Target, a bacterial GFA family protein: MTIRGSCLCGAVSYEITGSFKVMGNCHCSICRKSHGAAFATWGIIDPDQFRWTSGETFVQAYESSPGRQRGFCQKCGTPLVSLHFGEVGEVVVGTVDDDPGMRPSEHIFVASKAPWHEISDTLPQFDEWPPEIDSSLTLEVR

Starting binder, a nanobody (VHH): QVQLQESGGGLVQAGGSLRLSCAASGNDYLLDLLGWYRQAPGKEREFVAAIFRKGKTNYADSVKGRFTISRDNAKNTVYLQMNSLKPEDTAVYYCASRLGAYWGQGTQVTVSS

Here is the predicted structure of the unmutated complex.
């Protein structure tokens, strides 16, 4: 099984060998801002499943918290991946070209949900305690 | 949900060694990346080391060459071998899942000069 994805302008493309480990909807404020959306749908992978197939040189990374970078296409702005210490650990599922054969199973960080958005499905919702360490060196999932 | 329990802290002389353990249980995807963080009194919590389920590691520059992170996937346990300890390593050490999504209660490490 191979999952393929690309950015809006087509300059960047990638492949994932096998399937996502988990798909979910993250409502944390970092995900909302980095995607410009009510929430981000992400797929967790093992880093060795992932490879860039075209345009890796156009991928720019922004460090949103220590050890966590957000990879996006510098040409069109499409968010593509989240990196953990330089390894791709999550994929923005909205950039997947075909059906990945899996569905979101949960909503996390619902305590940070946009106040103008209402979740209308029946998936489990978690208020997820982000282990926020008030520090410039701490990592958070918000 | 994830549960993390640290052990192995204590008092040790400078130049000595300690080995910390963290027993982990819970959601499989949150256990794919486990790590150690530390916090000295009056200071911010800082990253020490992390290890992926498949064995790739990452270390803070301040501990490279002295600390080794490892894990036993059958037991869902991560270890931090701390060698050549310095007084600056004195801190509460926390086990954490997936870049700090969940934390243990911490174990005290005190390095005397």
């Amino acid at each position: 099984m191979t999952i393929r994805g690309s950015c809006l302008c087509g300059a960047v493309s990638y492949e994932i060998t096998g399937s996502f480990k988990v798909m979910g909807n993250c409502h944390c404020s970092i995900c909302r801002k980095s995607h410009g959306a009510a929430f981000a749908t992400w797929g967790i992978i093992d880093p060795d499943q992932f490879r860039w197939t075209s345009g890796e040189t156009f991928v720019q990374a922004y460090e949103s918290s220590p050890g966590r970078q957000r990879g996006f296409c510098q040409k069109c702005g499409t968010p593509l991946v989240s990196l953990h210490f330089g390894e791709v650990g999550e994929v923005v599922v909205g950039t997947v070209d075909d059906d990945p054969g899996m569905r979101p199973s949960e909503h996390i960080f619902v305590a940070s949900k946009a106040p103008w958005h209402e979740i209308s499905d029946t998936l489990p919702q978690f208020d997820e305690w982000p282990p926020e360490i008030d520090s410039s060196l701490t990592l958070e999932v918000r | 949900q994830v549960q993390l329990q640290e052990s192995g802290g204590g008092l040790v002389q400078a130049g000595g060694s300690l080995r910390l353990s963290c027993a982990a249980s819970g959601n499989d995807y949150l256990l794919d990346l486990l790590g150690w963080y530390r916090q000295a009194p009056g200071k911010e919590r800082e990253f020490v080391a992390a290890i992926f389920r498949k064995g790739k590691t990452n270390y803070a520059d301040s501990v490279k060459g002295r600390f080794t992170i490892s894990r036993d996937n059958a037991k869902n346990t991560v270890y931090l071998q701390m060698n050549s300890l310095k007084p600056e390593d004195t801190a509460v050490y926390y086990c954490a899942s997936r870049l700090g999504a969940y934390w243990g209660q911490g174990t005290q490490v005190t390095v005397s000069s």

The site spans target strand residues such as V22, I44 and H84, loop residue F85, the acidic D46, E87 and E90, and the stretch around P131. Numbering runs sequentially along each chain rather than by an antibody scheme. Every structure and binding outcome here is computed, with nothing measured. Each round makes replacements in the binder and compares the result with the working design, the best so far.

## Round 1: positions 54 and 58

Q: In CDR2, K54 pairs with target D46 and D48, and N58 touches target F85. Would K54R+N58Y tighten or loosen the grip?

A: Tighten it, by prediction, and this becomes the working design. The binder resettles, with R54 forming a salt bridge to target E87 and Y58 lying against F85 while hydrogen-bonding to its backbone. Binder L33 and A50 also reach F85. Fuller burial of that ring may help, but neither replacement can be credited alone.

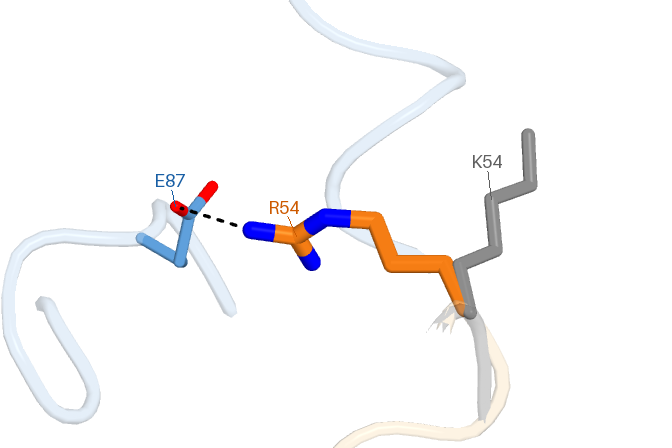
K54R beside target E87, with the old binder laid onto the new pose; in close-ups the old side chain is gray, the new one orange and target residues blue. In every panel, a dashed line is a polar contact in that particular model; the description keeps to bonds found in a majority of the models.

## Round 2: position 54

Q: R54 makes a salt bridge with target E87. How does R54Y affect binding?

A: Unfavourably: predicted binding suffers, so R54 stays. The binder shifts and the tyrosine meets target P47. That contact probably cannot repay the lost charge pair.

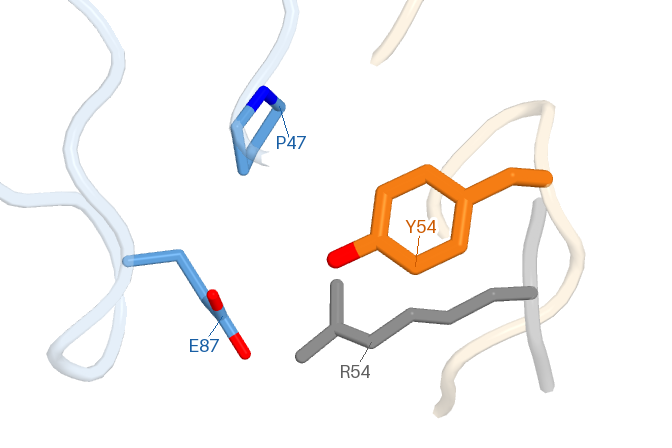
R54Y with target P47 and E87.

## Round 3: position 98

Q: R98 in CDR3 rests against target I44 and H84, hydrogen-bonds to the G89 backbone and pairs with E90. Is R98N a neutral change?

A: No, it is predicted to be highly detrimental, and R98 is kept. In a shifted pose, asparagine only grazes target R68 and H84. It likely lacks both the reach and the charge to engage E90.

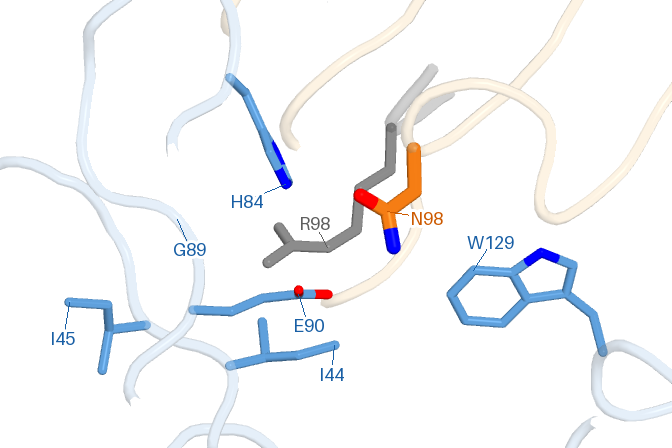
R98N with target I44, H84, G89 and E90.

## Round 4: positions 29 and 102

Q: Y29 in CDR1 covers target K21, V22 and I44, while Y102 in CDR3 brushes target P130, P131 and I133. Can I order Y29N+Y102H without worrying about losing binding?

A: No, predicted binding drops sharply, and both tyrosines stay. The binder moves, N29 holds only target K21, including a backbone hydrogen bond, and H102 finds no lasting partner. Losing the ring over V22 and I44 is a plausible cause, though the two effects cannot be separated.

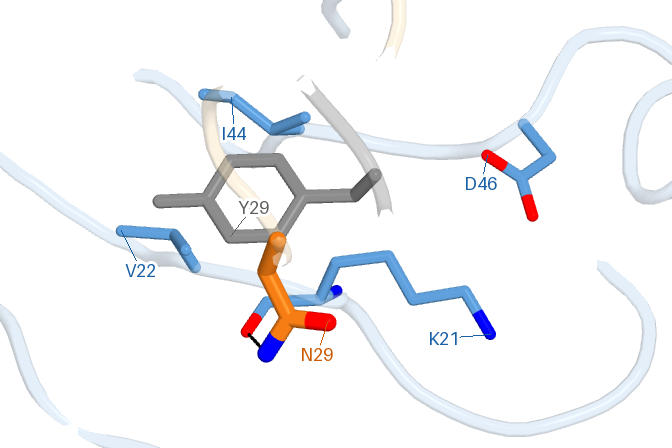
Y29N with target K21, V22 and I44.

## Round 5: position 52

Q: F52 in CDR2 lies against target H84 and E87. Is F52T affinity-enhancing, affinity-reducing or affinity-neutral?

A: Strongly affinity-reducing in the prediction, so it is dropped. No reliable binding arrangement emerges, leaving no contacts to interpret. Threonine may be too small to fill the ring's place.

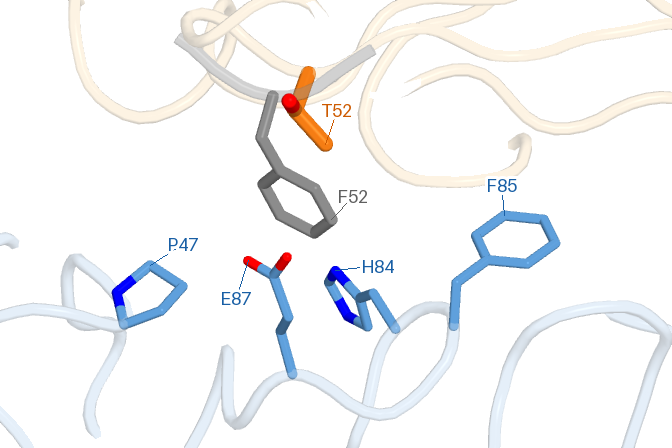
F52T with target H84, F85 and E87.

## Round 6: position 33

Q: L33 in CDR1 touches target H84 and F85. Would L33I tighten or loosen the grip?

A: Loosen it, as modelled, so leucine remains. The binder repositions, and isoleucine keeps H84 but loses F85. Branching nearer the backbone probably gives the wrong shape to touch both.

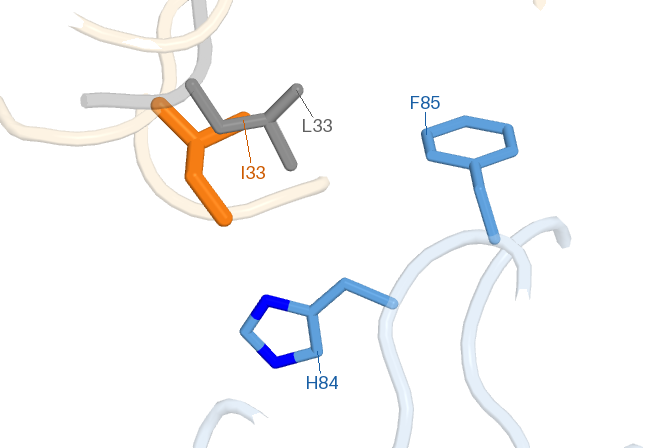
L33I with target H84 and F85.

## Round 7: position 52

Q: With F52 against target H84 and E87, what is the effect of F52H?

A: Unfavourable: computed binding suffers, and F52 stays. The binder sits differently, with histidine only skimming target D46 and P47. A smaller, more polar ring seems a poor substitute for the phenyl surface.

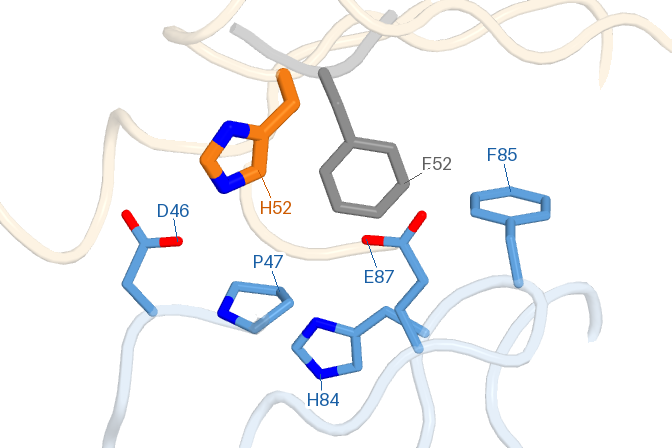
F52H with target D46, P47, H84 and E87.

## Round 8: position 32

Q: D32 in CDR1 sits near target D46, another negative charge. Is D32Q neutral for binding?

A: No, it is predicted to be beneficial, and it joins the working design. Glutamine hydrogen-bonds to D46 and leans on target P47. Its uncharged amide likely turns a repulsion into an attraction.

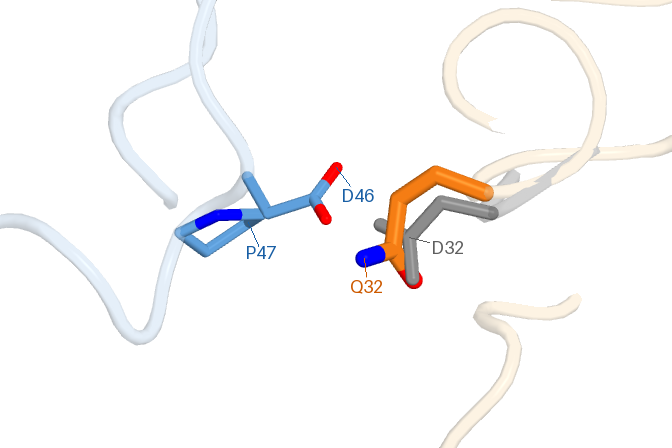
D32Q with target D46 and P47.

## Round 9: position 102

Q: Y102 now hydrogen-bonds to the backbone of target P130. Can I order Y102F without risking binding?

A: No, binding is expected to drop, so tyrosine stays. Phenylalanine loses the bond and makes only glancing contact with target L139. The missing hydroxyl probably anchored the ring.

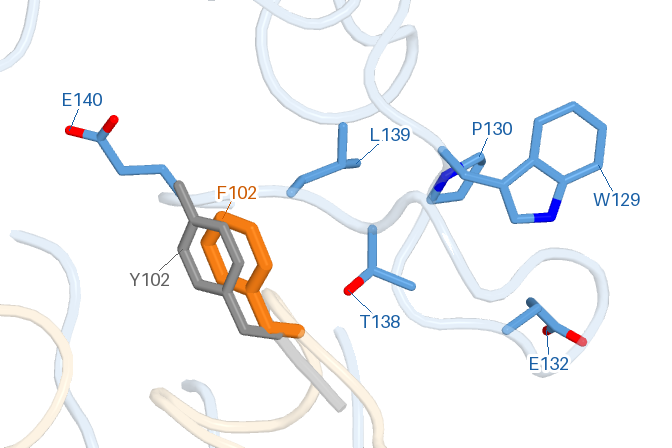
Y102F with target P130 and L139.

## Round 10: position 52

Q: F52 now contacts target H84, F85 and E87. How would you categorise F52W for affinity?

A: Strongly affinity-reducing, by prediction, and it is set aside. Tryptophan meets target P47 and H84 but loses F85 and E87 as the binder moves. Since smaller and larger side chains both fare worse, this space appears to suit phenylalanine's size and shape.

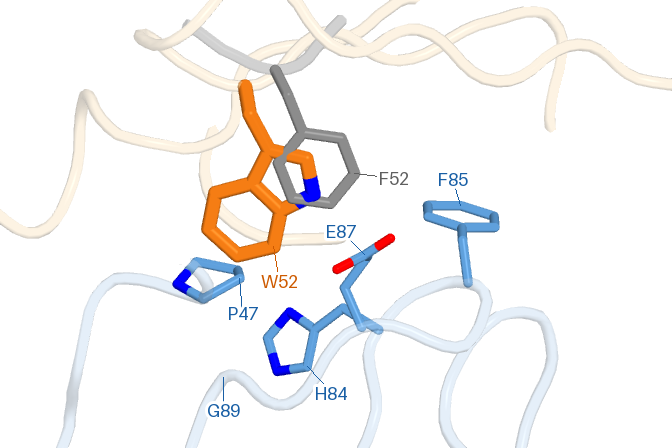
F52W with target P47, H84, F85 and E87.

## Round 11: position 58

Q: Y58 lies against target F85 and hydrogen-bonds to its backbone. Would Y58I tighten or loosen the grip?

A: Tighten it, in the model, and I58 enters the working design. Isoleucine keeps the F85 contact while binder K56 takes up the backbone bond. Binder R53 gains a salt bridge to target D46, though binder F52 and R98 give up some contacts. A compact nonpolar side chain may cover F85 while leaving its neighbours room.

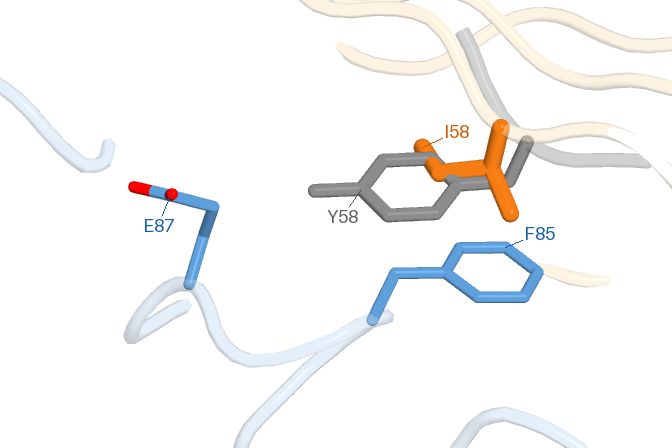
Y58I with target F85 and E87.

## Round 12: position 56

Q: K56 in CDR2 bonds to the target F85 backbone and pairs with E87. What does K56R do to binding?

A: It is neutral: predicted binding is about the same, and K56 is retained. Arginine makes both interactions too, suggesting that either long, positive side chain serves.

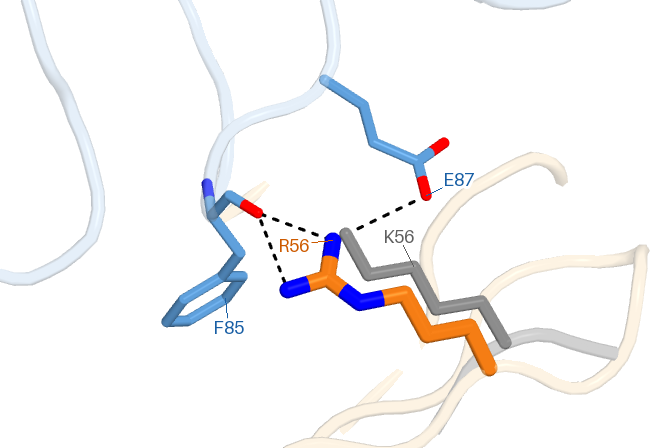
K56R with target F85 and E87.

## Round 13: position 98

Q: R98 touches target I44 and pairs with E90, but also sits near the positive target R68. Is R98Y neutral?

A: No, it is predicted to be detrimental, and R98 stays. Tyrosine goes to target F85, and the rearranged binder brings its CDR1 against target W129. The E90 salt bridge seems worth more than relief from R68.

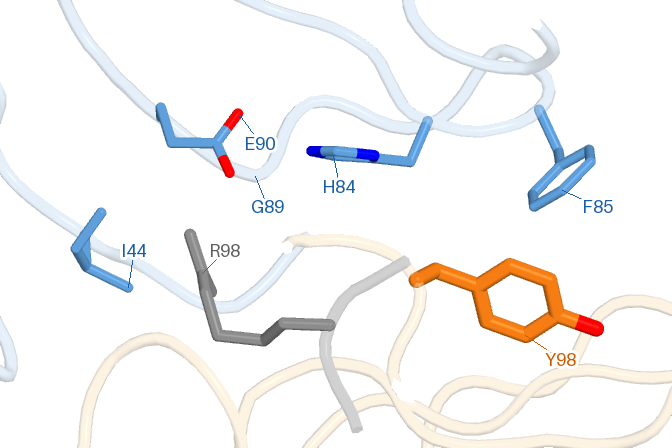
R98Y with target I44, F85 and E90.

## Round 14: position 98

Q: Given R98's contacts with target I44 and E90, can I order R98L without worry?

A: No, modelled binding falls steeply, so arginine stays. Leucine also settles on target F85, and binder Y29 leaves target K21 and V22. All the uncharged substitutes tried lose the E90 pairing, which probably helps orient the binder.

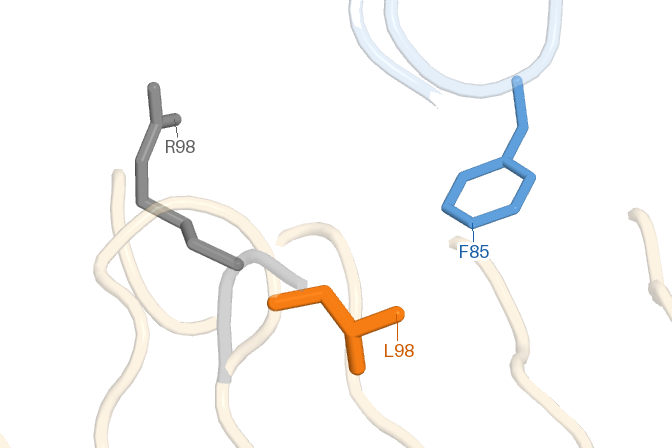
R98L beside target F85, with the old binder laid onto the new pose.

## Round 15: positions 29 and 33

Q: Y29 covers target K21, V22 and I44, and L33 meets target H84 and F85. Which affinity category fits Y29L+L33P?

A: Strongly affinity-reducing, as computed, and neither is kept. The prediction finds no dependable placement for the binder. Proline may distort CDR1 and leucine may cover less than tyrosine, but either could be responsible.

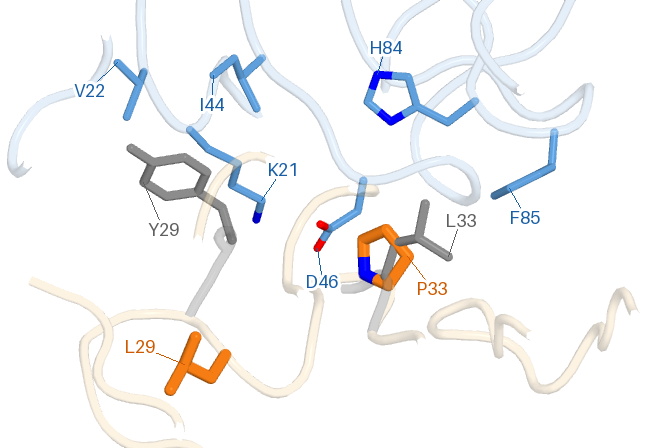
Y29L+L33P laid onto the earlier design's pose, with target K21, V22, I44, H84 and F85.

## Round 16: positions 58 and 99

Q: I58 touches target F85, and L99 in CDR3 nestles among target G67, R68, H84 and F85. Would I58V+L99I tighten or loosen the grip?

A: Likely neither, by prediction, so the working design stands. Both new residues keep the same partners, although binder F52 loses target H84. These positions appear to tolerate similar aliphatic side chains, at least in combination.

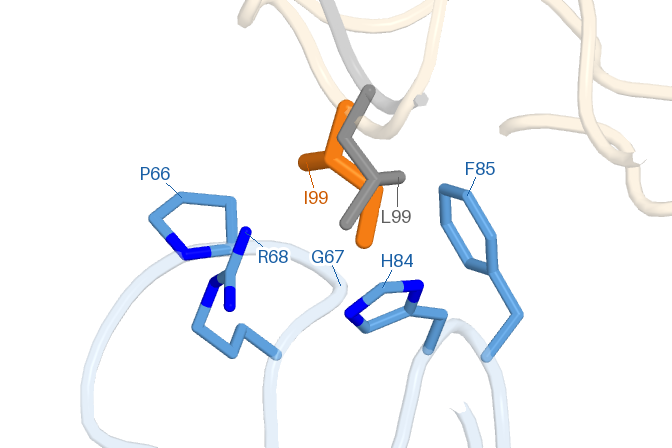
L99I with target G67, R68, H84 and F85.

## Round 17: positions 32 and 54

Q: Q32 hydrogen-bonds to target D46 and touches P47, while R54 pairs with target E87. How would you characterise Q32D+R54K?

A: Very unfavourable: predicted binding suffers badly, and neither is adopted. In an altered pose, D32 again faces the negative D46, and K54 pairs with target D48 instead of E87. Round 8 suggests the aspartate contributes, while the lysine's share is unknown.

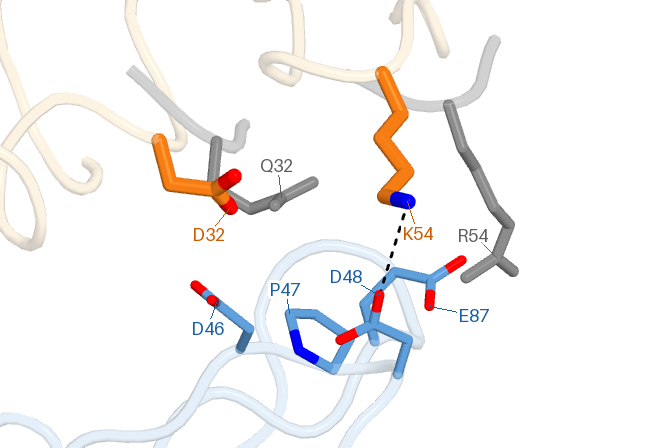
Q32D+R54K with target D46, P47, D48 and E87.

## Round 18: positions 32 and 53

Q: Q32 engages target D46 and P47, and R53 in CDR2 forms a salt bridge with D46. Is Q32P+R53G neutral?

A: No, it is predicted to be severely detrimental, and it is discarded. The binder has no trustworthy modelled position. Neither new side chain can bond to D46, and proline or glycine could also unsettle the loops, so the cause remains open.

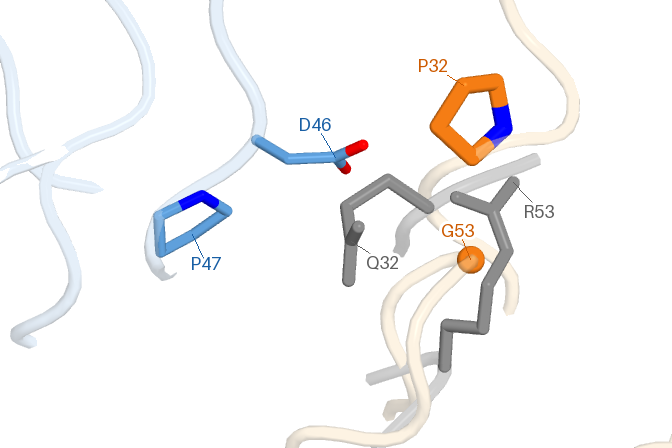
Q32P+R53G with target D46 and P47.

## The resulting design

The best design overall carries D32Q+K54R+N58I relative to the start. It is predicted to bind far better, with a confidently modelled interface.

Final sequence: QVQLQESGGGLVQAGGSLRLSCAASGNDYLLQLLGWYRQAPGKEREFVAAIFRRGKTIYADSVKGRFTISRDNAKNTVYLQMNSLKPEDTAVYYCASRLGAYWGQGTQVTVSS

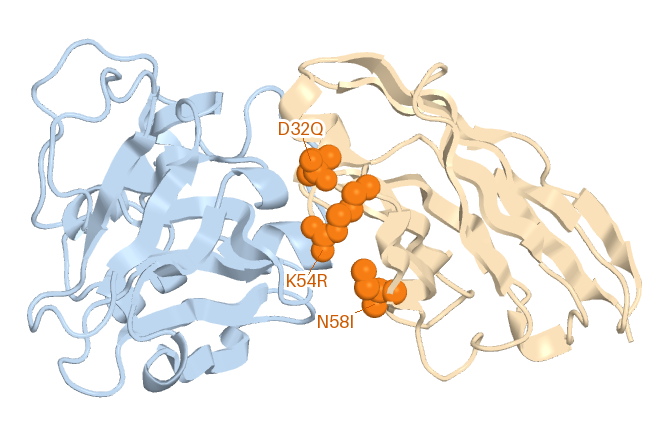
The final complex, with the target pale blue, the binder pale orange and side chains that differ from the start as orange spheres.

## What this target wants

The predictions favor a close nonpolar fit around target H84 and F85: leucine at binder position 33, phenylalanine at 52, and aliphatic side chains at 58 and 99. They favor positive partners for the surrounding acids, with R98 for target E90, and R54 and either lysine or arginine at 56 for target E87. Target D46 is met by binder Q32 and R53, though R53 was never changed alone.

At the edges, the predictions favor binder Y102, whose hydroxyl appears to hold the target P130 backbone. Binder Y29 over target V22 and I44 also looks worth keeping, on evidence from paired replacements only.

The changes to avoid, by these predictions, are a negative charge at 32, losing the positive charge at 54 or 98, resizing the ring at 52 and isoleucine at 33. Proline in CDR1 is suspect too, although it was only tried alongside other replacements.